Our target is a four-helix bundle protein from Chloroflexota, and the sequence we use may be just one domain of it.

Target sequence: MPYERLEDLRVYQTAIEIADAIWDETIHWKFFEKDTLGKQLVRAADSISANIAESYGRTGTKDVVHFLIYARGSLYETKDHLEKALRRKLVSPDRGIAILKRLAELAPALNAYITAKRKILRQRPTT

The binder is a nanobody, numbered sequentially along its chain.

Starting nanobody sequence: QVQLVESGGGLVQAGGSLRLSCAASRRTSNILSMAWFRQAPGKEREFVAKINMGIDYTTYGDSVKGRFTISRDKGKNTVYLQMDSLKPEDTAVYYCAADVLLPGGSLSSRQYYWGQGTQVTVSS

Predicted starting complex, target first:
């Protein structure tokens, strides 16, 4: 079967790059901000790639798509927390906008990947 | 395996500029970030700058902020370090590093690779 390895999957690579950028941004925050919004932002960002990876461990038809939908949910949660960090001046505008732009590019890429997986599942024989 | 080749080091007077480059010897789309470190004699290796290859997110060490700029060529695994307003304290061997996401088979899918280093000497 023509499976792309997880590590070669572009949406997975992009999710990791976003998570790494968010880690690099938040690790130097003061304790209160790190312990509140920082925790939530890091958890949401890490969950994007984690849910994509989880989908790779599934063989059930709907489980794969459900974990990819969870990844999409984590993407929007990340966007929400990052926008809070910008409003609270925890992230400079230039740095925050760079990450938000990449999140905005990841969303349609992840949607396209979900659509492709649904198409593959619909094409499997019904015997 | 990824090999990193640095170039552009040399001797420069204080206040001057140098531009370092680092190229991966092998094409790969799996480089997550590239970075510069430096080590002066008798000192520990110090972080200088990093660029996240996917989103061009840059990070700098406190001692070089505002003087050094990391950048890259789009579509290539080549990064640059523009070093302006150089000081004698910037004298060091400068190392390129890459954080690479490798296809499976090992205990870890991420590997950190180092170049051989290039000498930068800033005279007063």
């Amino acid at each position: 079967m023509p499976y792309e390895r997880l590590e070669d999957l572009r949406v997975y690579q992009t999710a990791i790059e976003i998570a790494d950028a968010i880690w690099d941004e938040t690790i130097h925050w003061k304790f209160f901000e790190k312990d509140t919004l920082g925790k939530q932002l890091v958890r949401a960002a890490d969950s994007i790639s984690a849910n994509i990876a989880e989908s790779y461990g599934r063989t059930g038809t709907k489980d794969v798509v459900h974990f990819l939908i969870y990844a999409r949910g984590s993407l929007y949660e990340t966007k929400d927390h990052l926008e809070k960090a910008l409003r609270r001046k925890l992230v400079s505008p230039d740095r925050g906008i760079a990450i938000l732009k990449r999140l905005a590019e990841l969303a349609p890429a992840l949607n396209a990947y979900i659509t492709a997986k649904r198409k593959i599942l619909r094409q499997r024989p019904t015997t | 395996q990824v090999q990193l080749v640095e170039s552009g080091g040399g001797l420069v007077q204080a206040g001057g500029s140098l531009r370092l480059s680092c190229a991966a010897s092998r094409r790969t789309s799996n480089i997550l970030s590239m970075a510069w470190f430096r080590q002066a004699p008798g000192k520990e290796r110090e972080f200088v700058a990093k660029i996240n290859m996917g989103i061009d997110y840059t990070t700098y060490g406190d001692s070089v902020k505002g003087r050094f700029t990391i950048s890259r060529d789009k579509g290539k695994n080549t990064v640059y370090l523009q070093m302006d307003s150089l000081k004698p304290e910037d004298t060091a061997v400068y190392y390129c590093a890459a954080d690479v996401l490798l296809p499976g088979g090992s205990l870890s899918s991420r590997q950190y690779y180092w170049g051989q280093g290039t000498q930068v000497t800033v005279s007063s």

The site is mostly helical. One stretch of the target displays the acidic E7, E17, D20, D24 and E25 among Y12, Q13, I16 and A21, and another contributes R95, I99 and R102. Every structure and binding outcome here comes from a model, not from a measurement. All edits are to the binder, and each candidate is built on, and compared with, the best design so far.

## Candidate 1: N30D

We begin in CDR1, where N30 hydrogen-bonds to target D8 and Q13. N30D, placed in the starting design, shifts predicted binding very unfavorably. The model finds no reliable pose, plausibly because the new carboxylate faces the acidic D8.

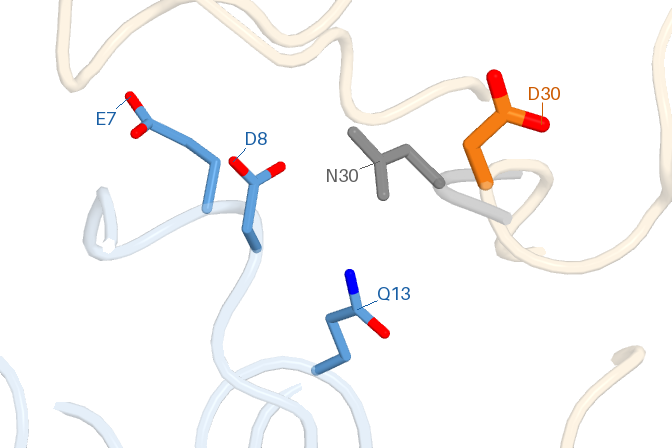
N30D near target E7, D8 and Q13, with the old side chain gray, the new one orange and target residues blue. The close-ups each come from a single predicted structure, whose polar contacts are dashed; the text follows the consensus of the predictions, so the two can differ.

## Candidate 2: N30Y

Now N30Y replaces the same asparagine. Under this edit, predicted affinity moves sharply upward. The tyrosine lies against target Q13 and E17 and hydrogen-bonds to E17, so it probably helps by offering both a broad surface and a donor. Binder I55 also gains contact with target E17, I18 and A98, though binder L32 and P103 give up contacts. We carry Y30 forward.

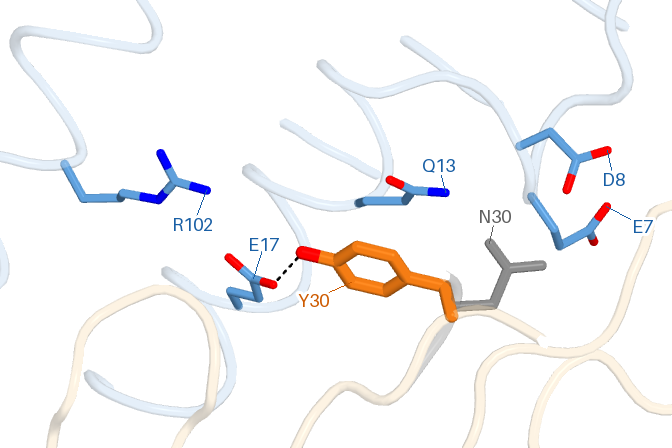
N30Y with target D8, Q13 and E17.

## Candidate 3: Y30H, G54D, Y57L

Y30H replaces that tyrosine. In CDR2, G54D changes a glycine that grazes target E17 and R102, and Y57L removes a ring that contacts target A21, E25, R95 and I99, with hydrogen bonds to E25 and R95. Where these edits are made, predicted affinity falls steeply. No dependable pose emerges. Losing two bonded tyrosines could explain it, but we cannot divide the blame.

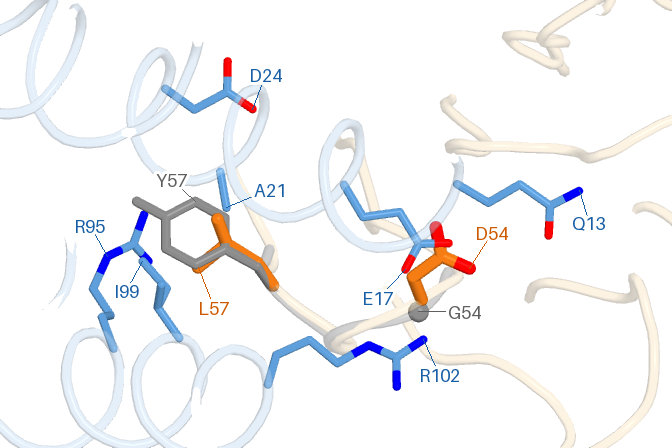
Y57L and G54D, overlaid on the earlier pose, with target E17, A21, R95 and R102.

## Candidate 4: L101I

In CDR3, L101 rests against target E7, Y12 and Q13. L101I, placed in the best design so far, shifts modelled binding very unfavorably. The isoleucine keeps only E7. Branching closer to the backbone, it seems to fit poorly with the loops as they stand, so leucine stays.

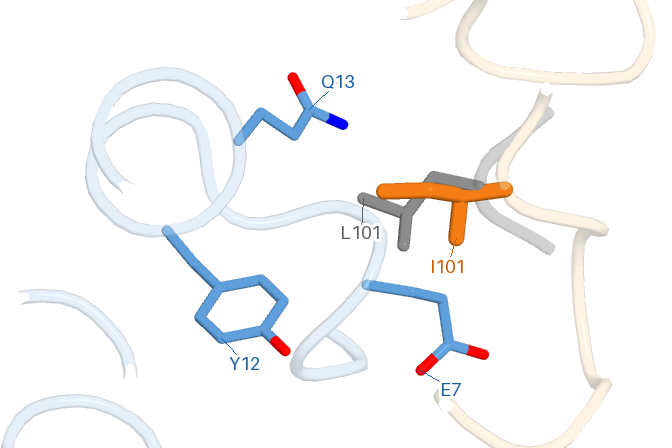
L101I with target E7, Y12 and Q13.

## Candidate 5: K50P, G54S, G104S

K50P removes a CDR2 salt bridge to target D24, G54S enlarges the glycine near target E17 and R102, and G104S alters a CDR3 residue whose backbone bonds to target R5 and E7. Under these edits, predicted affinity moves far downward. The model cannot place the binder with confidence. The lost charge and the tighter backbone constraints are both suspects.

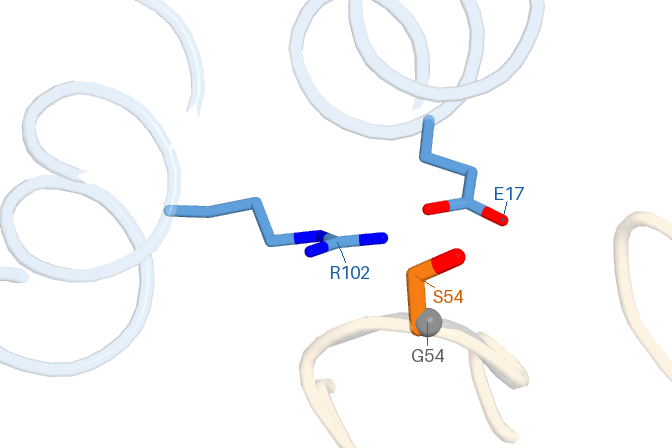
G54S, overlaid on the earlier pose, with target E17 and R102.

## Candidate 6: L32V, L101I, L102D

L32V shortens a CDR1 residue touching target I16. With it come L101I, at the contact with target E7, Y12 and Q13, and L102D, at a residue that only brushes target E7. Where these edits are made, predicted affinity climbs.

V32 meets target I16, E17 and D20, while I101 holds all three of leucine's partners and adds I16. D102 still only brushes E7. A salt bridge to target D20 passes from binder R110 to K50. Notice that L101I alone fared badly, so its fit apparently depends on its neighbors. We keep all three edits without crediting any one.

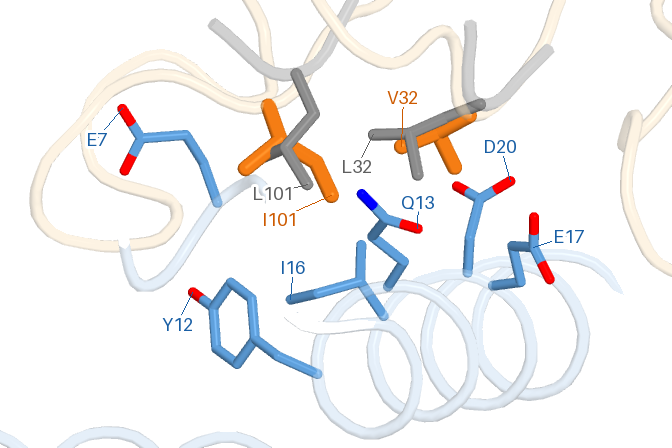
L101I and L32V with target Y12, Q13, I16, E17 and D20.

## Candidate 7: Y30K, I101V

Y30K replaces the ring on target Q13 and E17, and I101V trims the side chain spanning target E7, Y12, Q13 and I16. Together, they shift predicted binding very unfavorably. K30 touches Q13 and forms a salt bridge with E17, while V101 loses I16. The new charge pair apparently cannot make up for the lost surface.

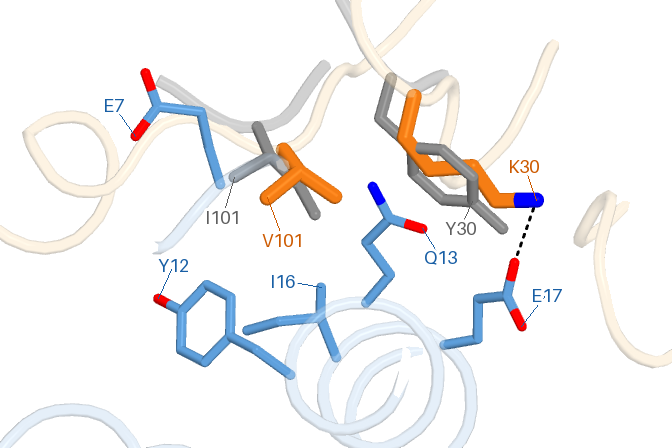
I101V and Y30K with target Y12, Q13, I16 and E17.

## Candidate 8: Y30S, N52S, I101L

Y30S removes the same ring, N52S changes a CDR2 residue bonded to target D20 and the E17 backbone, and I101L restores leucine at the four-residue contact we just saw. Under these edits, predicted affinity moves downward. S30 bonds to target D8 instead, S52 merely touches E17, and L101 holds only E7 and Y12. Binder G54 and I55 gain backbone bonds to E17, which may soften the loss. We keep none of these edits.

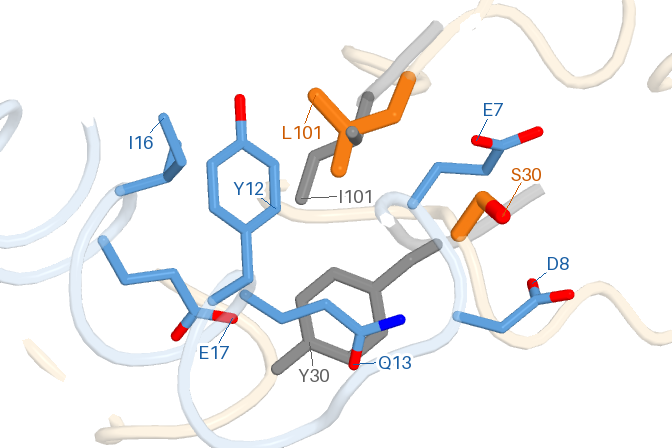
I101L and Y30S with target E7, D8, Y12, Q13 and E17.

## Candidate 9: Y30R

Y30R alone replaces the tyrosine on target Q13 and E17. Where this edit is made, modelled affinity drops steeply. The arginine leaves both partners for a salt bridge with target D8, and comes close to the positive target R5. That repulsion and the missing ring probably outweigh the bridge.

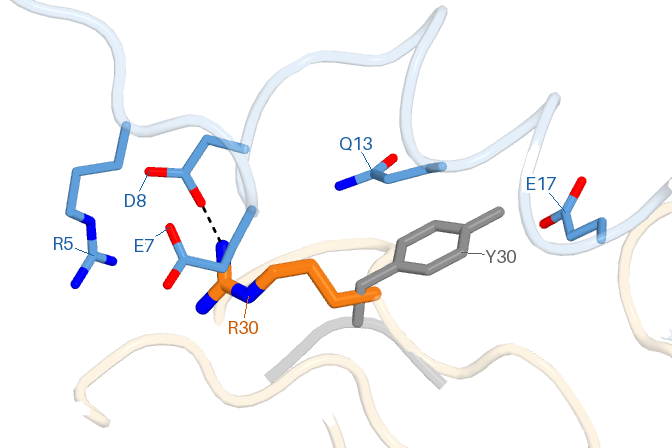
Y30R with target R5, D8, Q13 and E17.

## Candidate 10: Y30T, S33R

Y30T puts a short side chain at that Q13 and E17 contact, and S33R enlarges a CDR1 serine that skims target D20. Placed in the best design so far, they shift predicted binding very unfavorably. We get no trustworthy pose. Arginine might suit D20 in charge, but it may be too bulky, and the tyrosine is gone too.

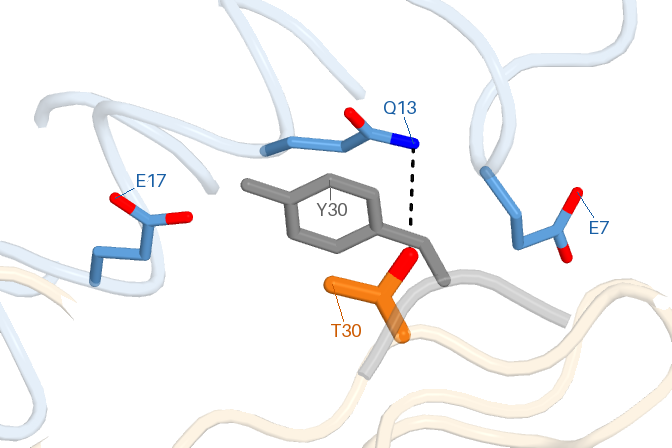
Y30T with target E7, Q13 and E17.

## Candidate 11: S33N, R110K

S33N changes that serine near target D20, and R110K changes a CDR3 arginine that by now has no stable target contact. Under this pair, predicted affinity moves upward. N33 hydrogen-bonds to D20, as binder V32 and K50 let go of it, and K110 makes no lasting contact. The new bond is the likelier cause, though neither edit is tried alone. Both go forward.

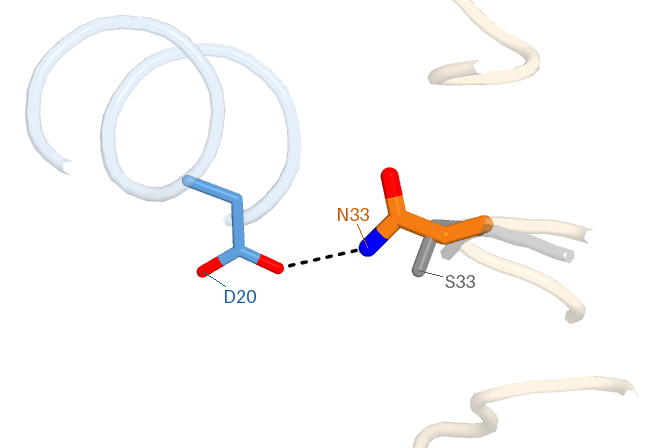
S33N with target D20.

## Candidate 12: D99A, I101V

D99A removes a CDR3 negative charge close to target D20, and I101V shortens the side chain on target E7, Y12, Q13 and I16. Where these edits are made, predicted affinity is roughly preserved. A99 has no regular partner, binder K50 regains its bridge to D20, and V101 keeps only E7 and Y12. Relieved repulsion may offset lost packing. The best design so far stands.

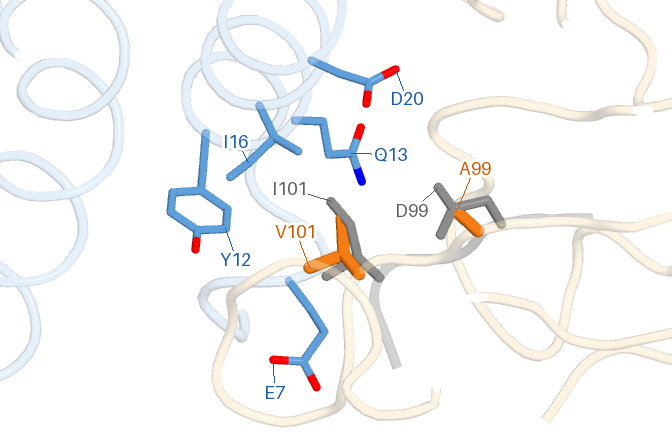
I101V and D99A with target Y12, Q13, I16 and D20.

## Candidate 13: D102P

Binder D102 now makes no consistent target contact. D102P leaves predicted binding about where it was. The proline grazes target E7, and the backbones of binder G104 and S106 bond to target E7 and Y12. Those extra bonds bring no clear gain, and we keep the aspartate.

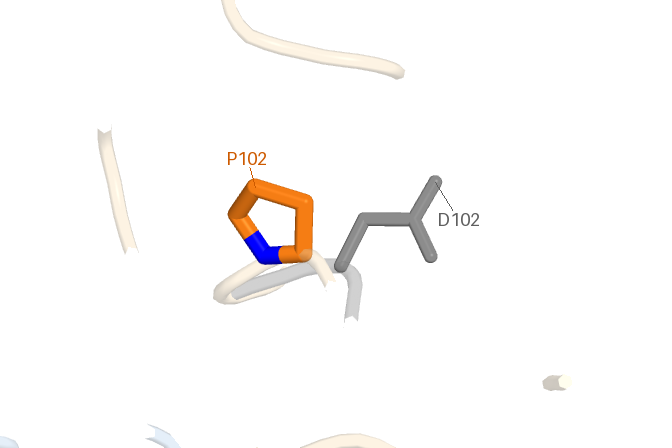
D102P, with no target residue near enough to draw.

## Candidate 14: Y30N

Y30N returns the original asparagine in place of the ring on target Q13 and E17. Under this edit, predicted affinity moves downward. N30 makes only glancing contact with target E7, D8 and Q13, which suggests the tyrosine's reach to E17 still matters after the other changes.

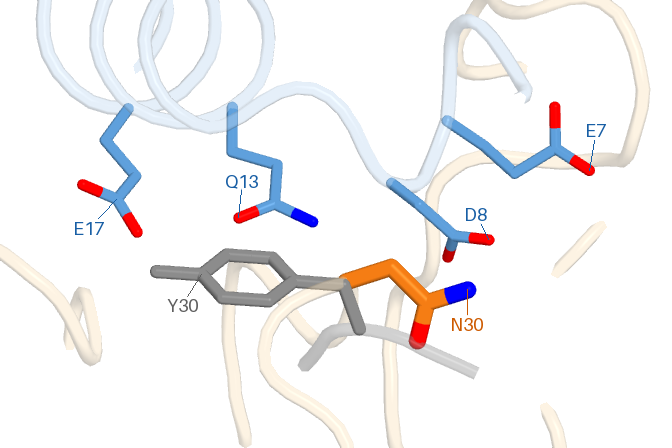
Y30N with target E7, D8, Q13 and E17.

## Candidate 15: Y57N

Y57N replaces the CDR2 tyrosine that lies across target A21, D24, E25 and R95 and hydrogen-bonds to the last two. Where this edit is made, predicted affinity plunges. No convincing pose remains. Asparagine can hydrogen-bond, but it probably lacks the length and surface to span these helices.

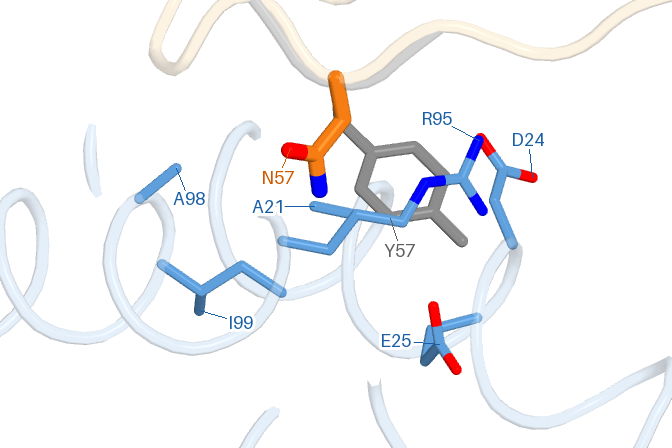
Y57N, overlaid on the earlier pose, with target A21, D24, E25 and R95.

## Candidate 16: Y30S, N52T

Y30S takes the ring off target Q13 and E17, and N52T replaces the amide bonded to the E17 backbone. These edits shift modelled binding very unfavorably. The placement becomes uncertain, perhaps because two holds on E17 go at once.

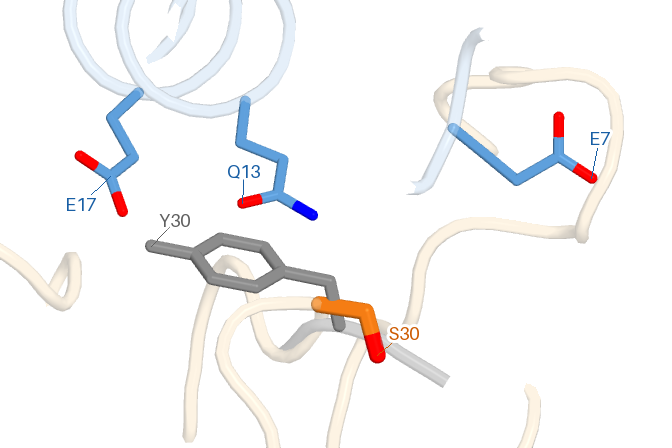
Y30S, overlaid on the earlier pose, with target E7, Q13 and E17.

## Candidate 17: Y57W, T59K, I101Y

Y57W enlarges the ring bonded to target E25 and R95, T59K changes a CDR2 residue at the fringe of target D24, and I101Y puts a ring at the contact with target E7, Y12, Q13 and I16. Under these edits, predicted affinity moves far downward. The model settles on no pose. Crowding is plausible, and tryptophan lacks tyrosine's hydroxyl, but the edits cannot be separated.

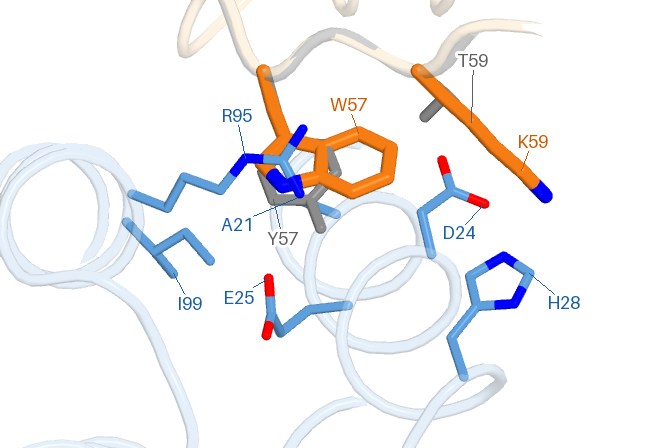
Y57W and T59K, overlaid on the earlier pose, with target D24, E25 and R95.

## Candidate 18: P103E

P103E replaces a CDR3 proline resting on target E7. Where this edit is made, predicted affinity falls sharply. The pose shifts, E103 finds no steady partner, and binder I55 loses target E17. Glutamate may be repelled by E7, and the loop may need proline's rigidity.

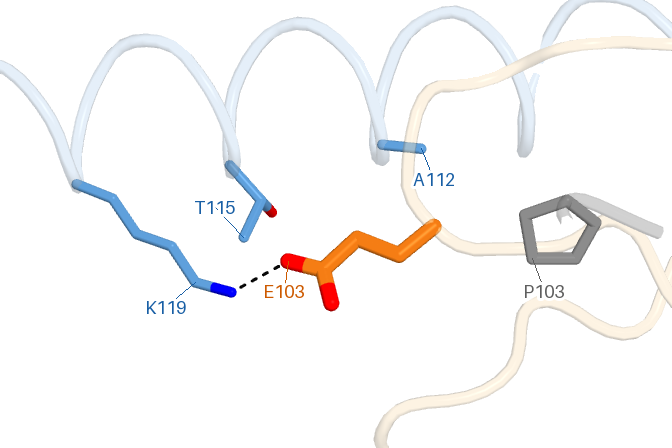
P103E, with the old binder overlaid on the new pose, near target A112, T115 and K119.

## What this target wants

The best design overall is candidate 11, carrying N30Y, L32V, S33N, L101I, L102D and R110K. Its interface is modelled with confidence, and its predicted binding is far better than the starting design's.

Final nanobody sequence: QVQLVESGGGLVQAGGSLRLSCAASRRTSYIVNMAWFRQAPGKEREFVAKINMGIDYTTYGDSVKGRFTISRDKGKNTVYLQMDSLKPEDTAVYYCAADVIDPGGSLSSKQYYWGQGTQVTVSS

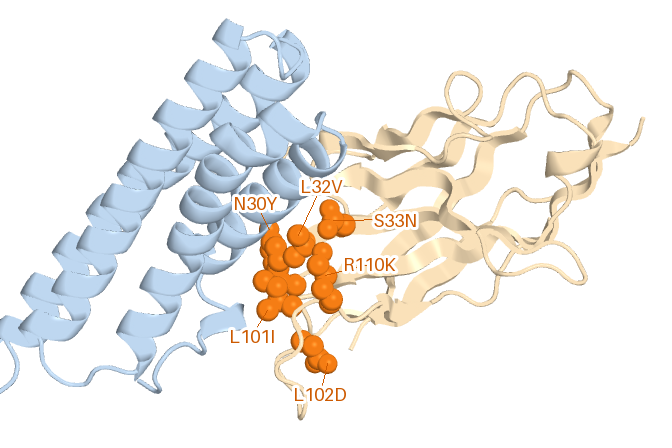
The whole final complex, with the target pale blue, the binder pale orange and the changed side chains as orange spheres.

The predictions favor two binder tyrosines, with the clearest evidence coming from single edits: Y30 on target Q13 and E17, and Y57 reaching from target A21 to E25 and R95. Each supplies a broad face and hydrogen bonds.

Between them, the favored design has binder V32 against target I16, and I55 against target I18, A98 and I99. Amides at binder 33 and 52 bond to target D20 and the E17 backbone, and binder K50 pairs with target D24. These roles rest on modelled contacts rather than isolated edits. In CDR3, the predictions favor proline at 103 and an aliphatic residue at 101, where isoleucine works only alongside other changes. Position 102 looks tolerant.

They disfavor small or charged residues at binder 30, shrinking 57, and an acid at 103. Acidic as this site is, the model does not reward trading a well-seated ring for a salt bridge.